# Variants of a helical minibinder against tRNA-specific adenosine deaminase

The target was tRNA-specific adenosine deaminase from Alphaproteobacteria.

Target sequence: MTIALNLAQIAAESGEVPVGAVIINKSGQLIARAHNQVESPPDPVGHAEILALRAAAKIIGSPRLMQCDLIVTLEPCAMCAQAIAHARIRRLIFGAYNQNNGGVEHGARIFNQLSCHHQPEVIGGVEETAASCLLKAFFITRRQNNN

Starting binder sequence: DELDRLARRTLRVVDRLAGLLMNDEDPRGAYRELRRLARRLRRRLEERERAGDVAEEIRQKANFVLGVAAGLIRDAEREIASQ

Modelled complex:
Amino acid sequence: MTIALNLAQIAAESGEVPVGAVIINKSGQLIARAHNQVESPPDPVGHAEILALRAAAKIIGSPRLMQCDLIVTLEPCAMCAQAIAHARIRRLIFGAYNQNNGGVEHGARIFNQLSCHHQPEVIGGVEETAASCLLKAFFITRRQNNN
Amino acid sequence: DELDRLARRTLRVVDRLAGLLMNDEDPRGAYRELRRLARRLRRRLEERERAGDVAEEIRQKANFVLGVAAGLIRDAEREIASQ
């Protein structure tokens, strides 16, 4: 989780919503890392999870990451939750819950849908205070700059 | 580990100050406490790094907390100056 939190800080410094993600294999080795990159360059699907999944698939040489864990600082949205299922991720570990825009424990609850054919193990709330504080600080600063 | 405990304590004050700023409540008490804790955390981290006596995970946690604290301290200072 600590590496993902540091990646989220890098996103915040670039004016991106501070979300960081890493993928580890079954041996605990770091395979891929990414942070949110939606604003620059413009990419409406440039979420940390999507970028990390793409990078891991290239490194492993497979679109199926069945022995990998995805660690992300914020509860995935519905788009990313479905992408995680497509990649056959073994475990999803996330930090802060996302009541408004989440798709795992909130909203669409993608892994519970009949159309979703893979369910990772899900562990939420890991380093929740740290992940939540980073998001709060980012939006407080953005609010002040818009005044 | 003392450094880890100080980092967690500092993070709790970061969370309290963030909550006060989000709710437009008086930040001054939490702001002063955060400044004291962040200064102490930075000093302790520097001492331990010079001694070569800090686990990488703990060093990364302390630096993470200091980074968030610095940003929030600046936000609180702007809010106080606008009063």

All structures and changes in binding described here were predicted by computation, and none was measured.

## Helix 3 and the middle of the interface

Design 1 introduced G71M into helix 3 of the binder and was predicted to strengthen binding over the starting sequence. The glycine had made no stable contact, whereas the methionine lay against target A137 and F138. Covering this nonpolar surface probably outweighed the losses elsewhere, which included the salt bridge from binder D24 to target R143. This design became the incumbent, the best so far and the parent and reference for subsequent designs.

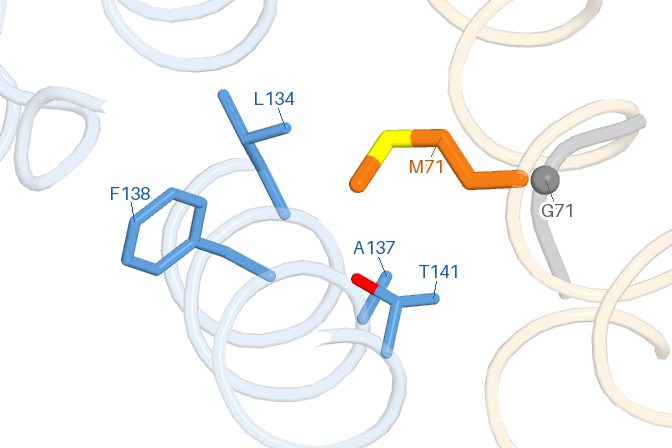
G71M beside target L134, A137, F138 and T141, with the old side chain in gray, the new one in orange and target residues in blue. Here and below, any dashes link polar atoms that lie close in one sampled model; some don't hold up in repeat predictions, and the text doesn't count them.

Design 2, V68S, was predicted to bind far more weakly than the incumbent. The valine, one helical turn from binder M71, had rested on target L134, and with serine the binder could not be placed reliably. A small hydroxyl side chain is presumably a poor partner for leucine. Valine was retained.

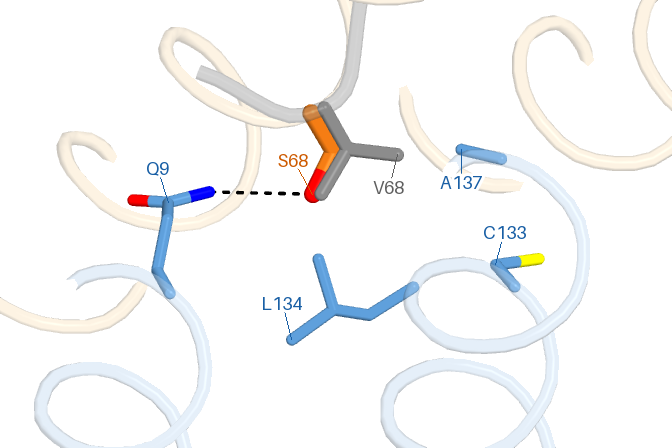
V68S with target Q9, C133, L134 and A137.

In design 3, R78S was predicted to be harmless but of no benefit. The arginine, late in helix 3, had leaned on target Q144, while serine made no lasting contact. This peripheral interaction seemed to contribute little, and the incumbent stood.

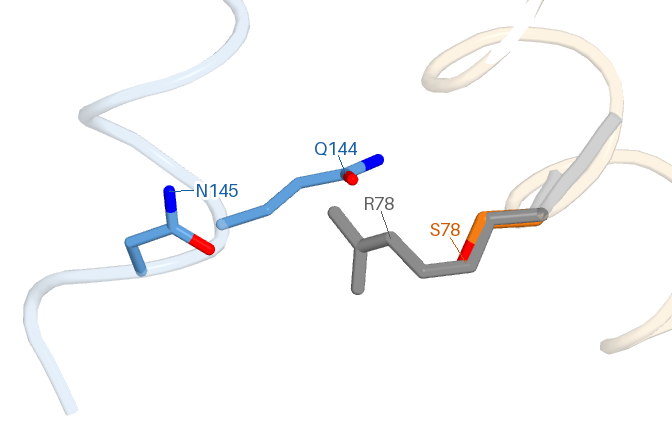
R78S near target Q144 and N145.

Design 4 carried F64K and was greatly inferior by the score. From helix 3, the phenylalanine had contacted target L5, Q9, A130 and L134, spanning two target helices. The lysine variant gave no dependable binding orientation and was dropped. Placing a charge among these mostly nonpolar side chains was a likely cause.

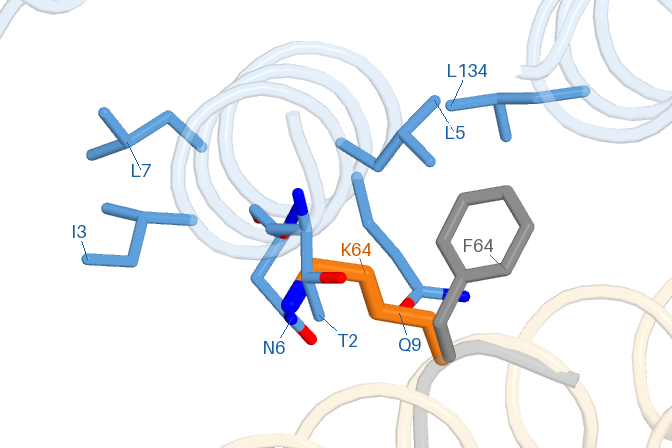
F64K laid onto the earlier design's pose, with target residues including L5, N6, Q9 and L134.

The pair L11M/M71L, design 5, was predicted to weaken binding severely. In the incumbent, binder L11 on helix 1 met target T129, A130 and C133, and binder M71 met target A137 and F138. The variant's placement was uncertain. Both substitutions preserved hydrophobicity, which suggests a problem of shape, but neither could be singled out and neither was kept.

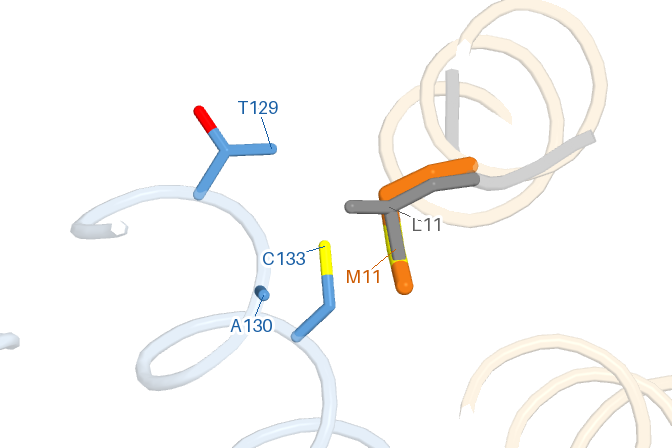
L11M with target T129, A130 and C133.

Design 6, V68F, was predicted to be very harmful. The valine's contact with target L134 gave way to a complex that could not be modelled with confidence. Since serine had also fared badly, the site appeared to need a nonpolar side chain of limited size, and valine stayed.

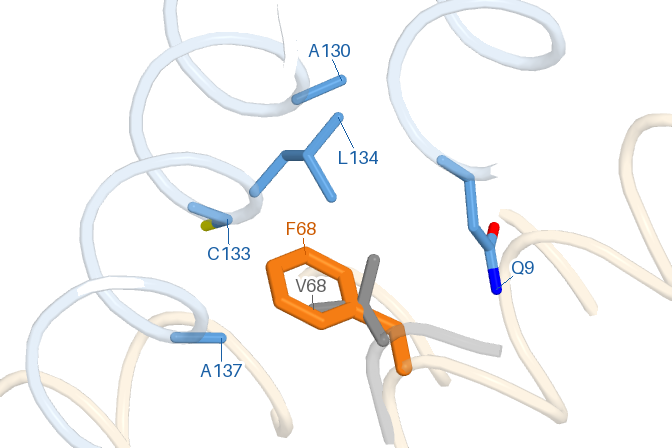
V68F among target Q9, A130, C133, L134 and A137.

With D75Q, design 7 left predicted binding essentially unchanged. The helix 3 aspartate had touched target T141, and glutamine reached target I140 as well. Binder D24 regained its salt bridge to target R143, but binder L72 lost contact with target I140. These shifts may have offset each other, and the substitution was not adopted.

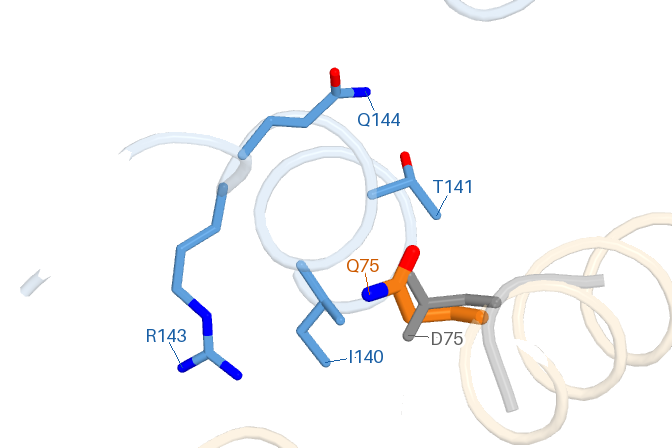
D75Q beside target I140, T141, R143 and Q144.

## Helix 1 and neighbouring sites on helix 3

Design 8 combined G19D/K61F and was predicted to bind much more tightly. On helix 1, aspartate formed a salt bridge with target K136 where glycine had made no persistent contact. On helix 3, lysine had only grazed target T2, and phenylalanine lightly brushed target T2, E127 and A130. Binder R8 also gained a salt bridge to target E127. Better charge pairing was a plausible explanation, although the effects of the two substitutions were not separated. Both joined G71M in the new incumbent.

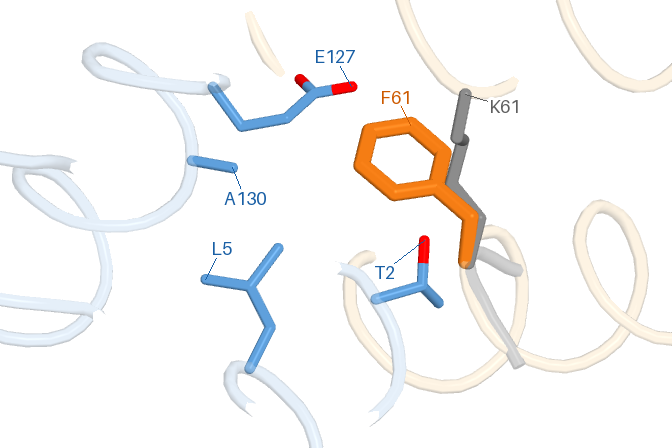
K61F with target T2, L5, E127 and A130.

Design 9, L11S, was far inferior to that incumbent by the score and was set aside. Leucine had covered target T129, A130 and C133, whereas serine scarcely reached C133. Binder F64 and L72 also lost interactions with target Q9 and I140, respectively, suggesting that nonpolar bulk on helix 1 helped to seat helix 3 too.

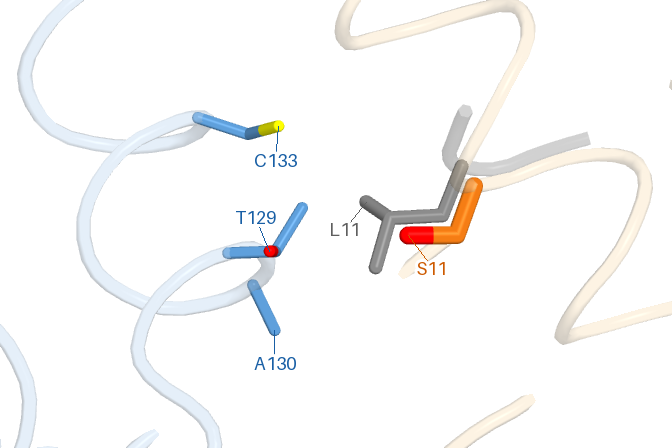
L11S facing target T129, A130 and C133.

In design 10, D15L/L72M was predicted to weaken binding greatly. Binder D15 had lain against target T129 and C133 and paired with K136, while binder L72 had contacted target A137 and I140. No trustworthy arrangement emerged for the variant, so the contacts could not show which substitution was responsible. Both were discarded.

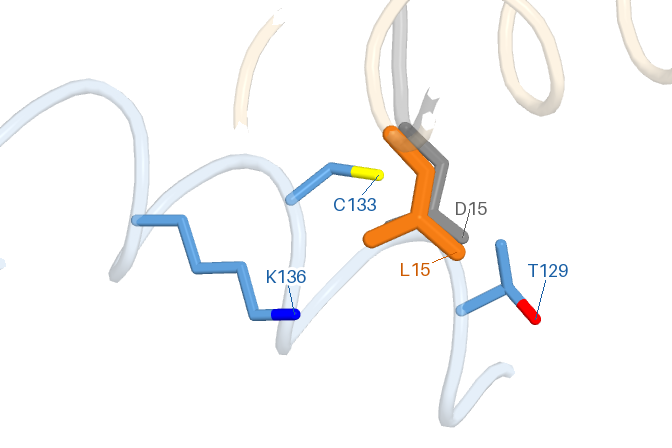
D15L with target T129, C133 and K136.

Design 11 made the single substitution D15E, which was predicted to be neutral. Glutamate preserved the contacts with target T129 and C133 but lost the salt bridge to K136. That bridge seemed dispensable, perhaps because binder D19 engaged the same lysine. The incumbent kept aspartate.

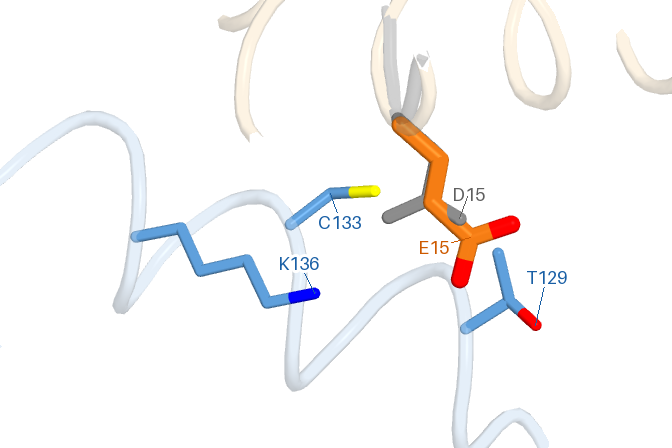
D15E beside target T129, C133 and K136.

## Around the target's C-terminal end

Design 12, D75A, was predicted to be helpful. In the incumbent, the aspartate had contacted target I140 and formed a salt bridge with R143, whereas alanine made only a backbone hydrogen bond with target Q144. Target R143 lost its bridge to binder E79 as well, but gained one to binder D24 and a backbone hydrogen bond with binder L21. A small side chain may have let this end of the target helix settle more favorably against the binder. D75A was carried forward.

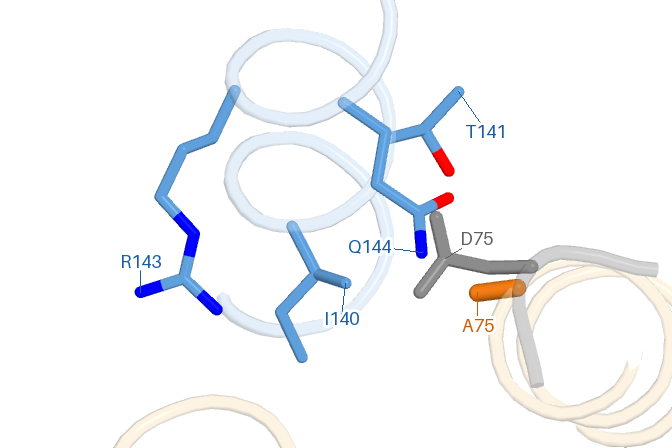
D75A with target I140, T141, R143 and Q144.

N23D/D24G, design 13, scored about level with the new incumbent. Binder position 23, at the end of helix 1, had no regular target partner as either residue. Glycine in the adjoining loop gave up the salt bridge to target R143, so that pairing was apparently not essential. Neither substitution was taken up.

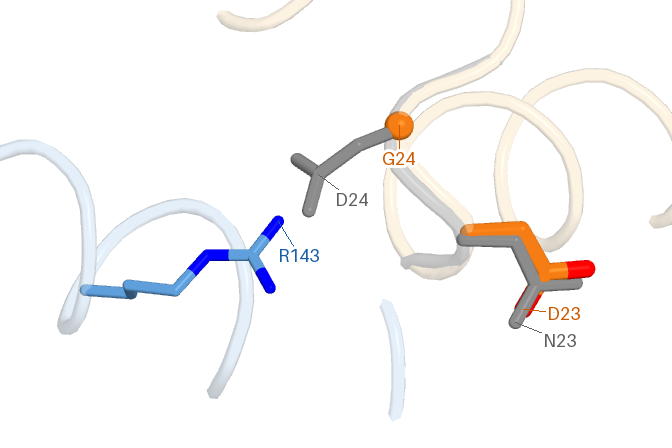
N23D/D24G near target R143.

Design 14 carried F61R/A75L and was predicted to bind much more weakly. Arginine replaced the phenylalanine's glancing contacts with a salt bridge to target E127, but binder R8 lost its own bridge to that residue. Leucine kept the backbone bond with target Q144 and added contacts with A137, I140 and T141. The added contacts did not explain the decline, which might have reflected crowding at position 75, loss of the ring at 61, or both. The incumbent was unchanged.

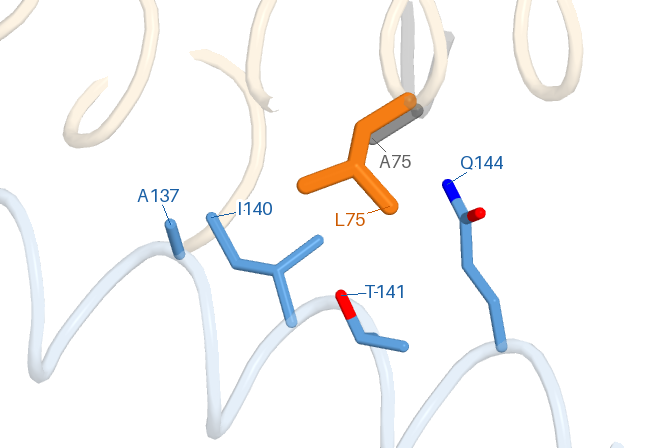
A75L against target A137, I140, T141 and Q144.

## Across the faces of helices 1 and 3

In design 15, L11V made no appreciable difference to predicted binding. Valine held on to target A130 but not T129 or C133, and binder F61 settled against target A130. Set beside the serine result, this suggested that a smaller residue was acceptable if it remained nonpolar. Leucine stayed in the incumbent.

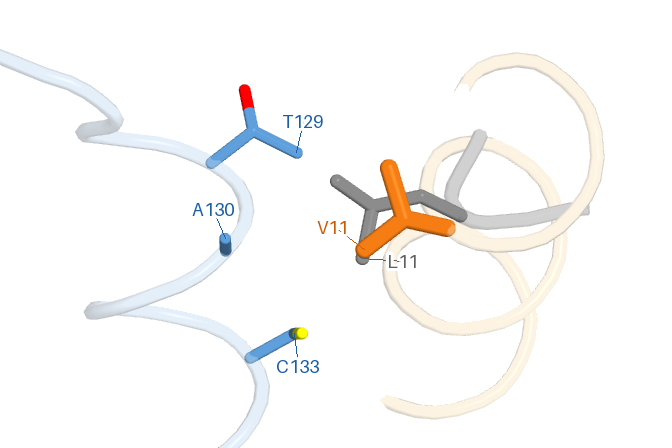
L11V with target T129, A130 and C133.

Design 16, F64S, was predicted to be strongly harmful and was rejected. The ring's contacts with target L5, A130 and L134 disappeared, and serine only skimmed target N6 and Q9. A new hydrogen bond from binder Q60 to target T2 evidently did not compensate. As with lysine, the loss of aromatic packing between the target helices was a probable cause.

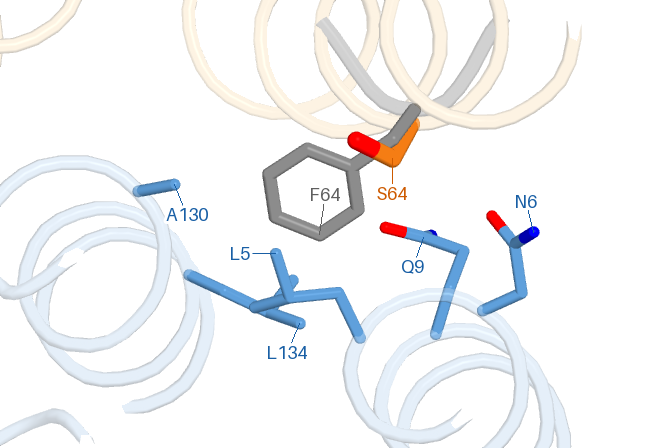
F64S among target L5, N6, Q9, A130 and L134.

A75W, design 17, was inferior by the score. Tryptophan spread over target I140, T141 and Q144 in place of alanine's backbone bond, while binder R78 lost its contact with target Q144 and its hydrogen bond to N145. Bulk at this position appeared to disturb the end of the interface, and alanine was kept.

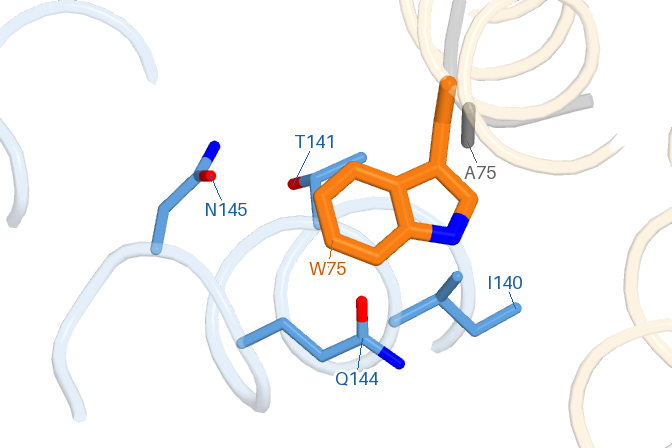
A75W beside target I140, T141, Q144 and N145.

Design 18 placed D15Q/M22D on helix 1 and was predicted to bind about as tightly as the incumbent. Glutamine still touched target T129 and C133, without the bridge to K136. At binder position 22, aspartate traded methionine's packing against target K136 and I140 for a salt bridge to R143, which in turn lost its links to binder L21 and D24. Gains and losses may have balanced, and the pair was not retained.

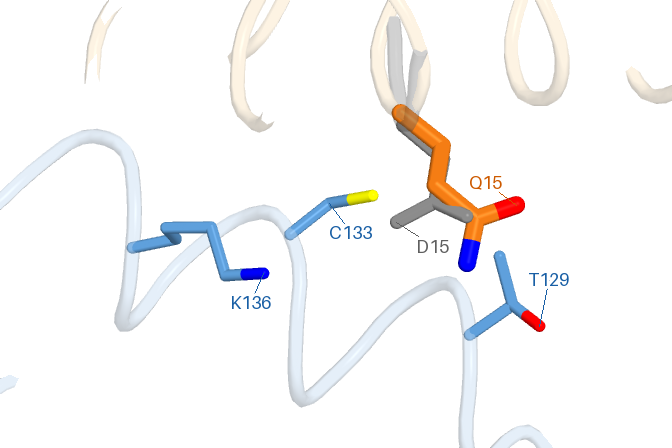
D15Q with target T129, C133 and K136.

In design 19, F64Y/V68A was predicted to weaken binding. Tyrosine maintained the ring contacts with target L5, A130 and L134 and added a hydrogen bond to the backbone of A130. Alanine lost the valine's contacts with target C133 and L134 and only just reached Q9. That loss fitted the earlier sensitivity of position 68, though a cost from tyrosine could not be excluded. The incumbent remained.

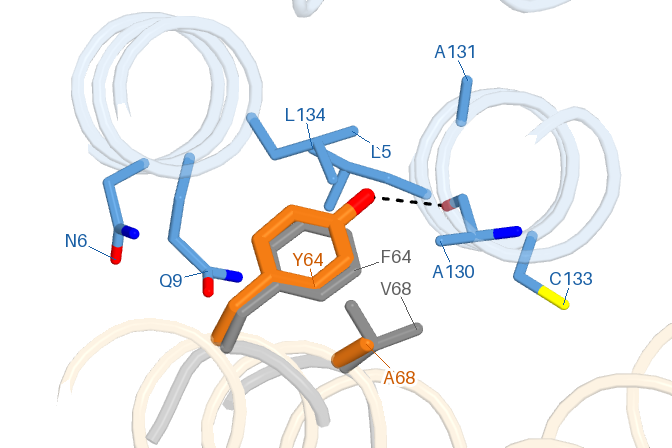
F64Y/V68A with target residues including L5, Q9, A130, C133 and L134.

## The whole interface

The best design overall was design 12, which carried G19D/K61F/G71M/D75A. It was predicted to bind far more tightly than the starting sequence, and its interface was modelled with confidence.

Final binder sequence: DELDRLARRTLRVVDRLADLLMNDEDPRGAYRELRRLARRLRRRLEERERAGDVAEEIRQFANFVLGVAAMLIRAAEREIASQ

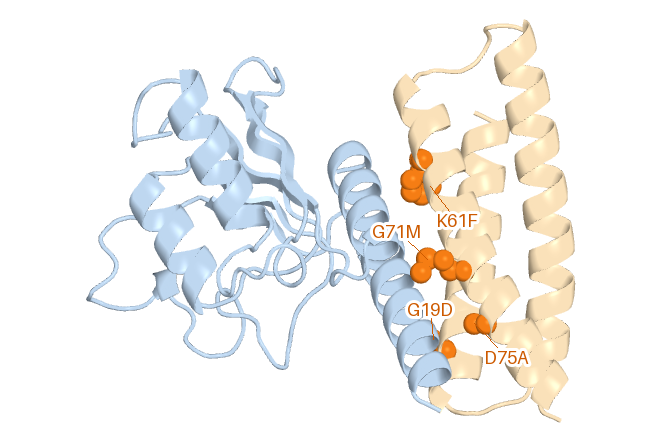
The final complex, with the target in pale blue, the binder in pale orange and the side chains that differ from the start as orange spheres.

The predictions favored a well-fitted nonpolar core laid along the target helix that runs from T129 toward the C terminus. Binder position 64 called for an aromatic ring against target L5, A130 and L134, and position 68 for a valine-sized group against target C133 and L134. Leucine or valine suited position 11 near target A130, and methionine was preferred to glycine at position 71 near target A137. Alanine did best at position 75.

Around this core, the predictions favored aspartate at binder position 19, opposite target K136, in combination with phenylalanine at 61. Binder positions 22, 23, 24 and 78 tolerated the replacements tried, and 15 accepted other polar residues. The changes to avoid were polar or charged side chains in the core at 11, 64 and 68, and extra bulk at 68 or 75, even where a larger residue touched more of the target.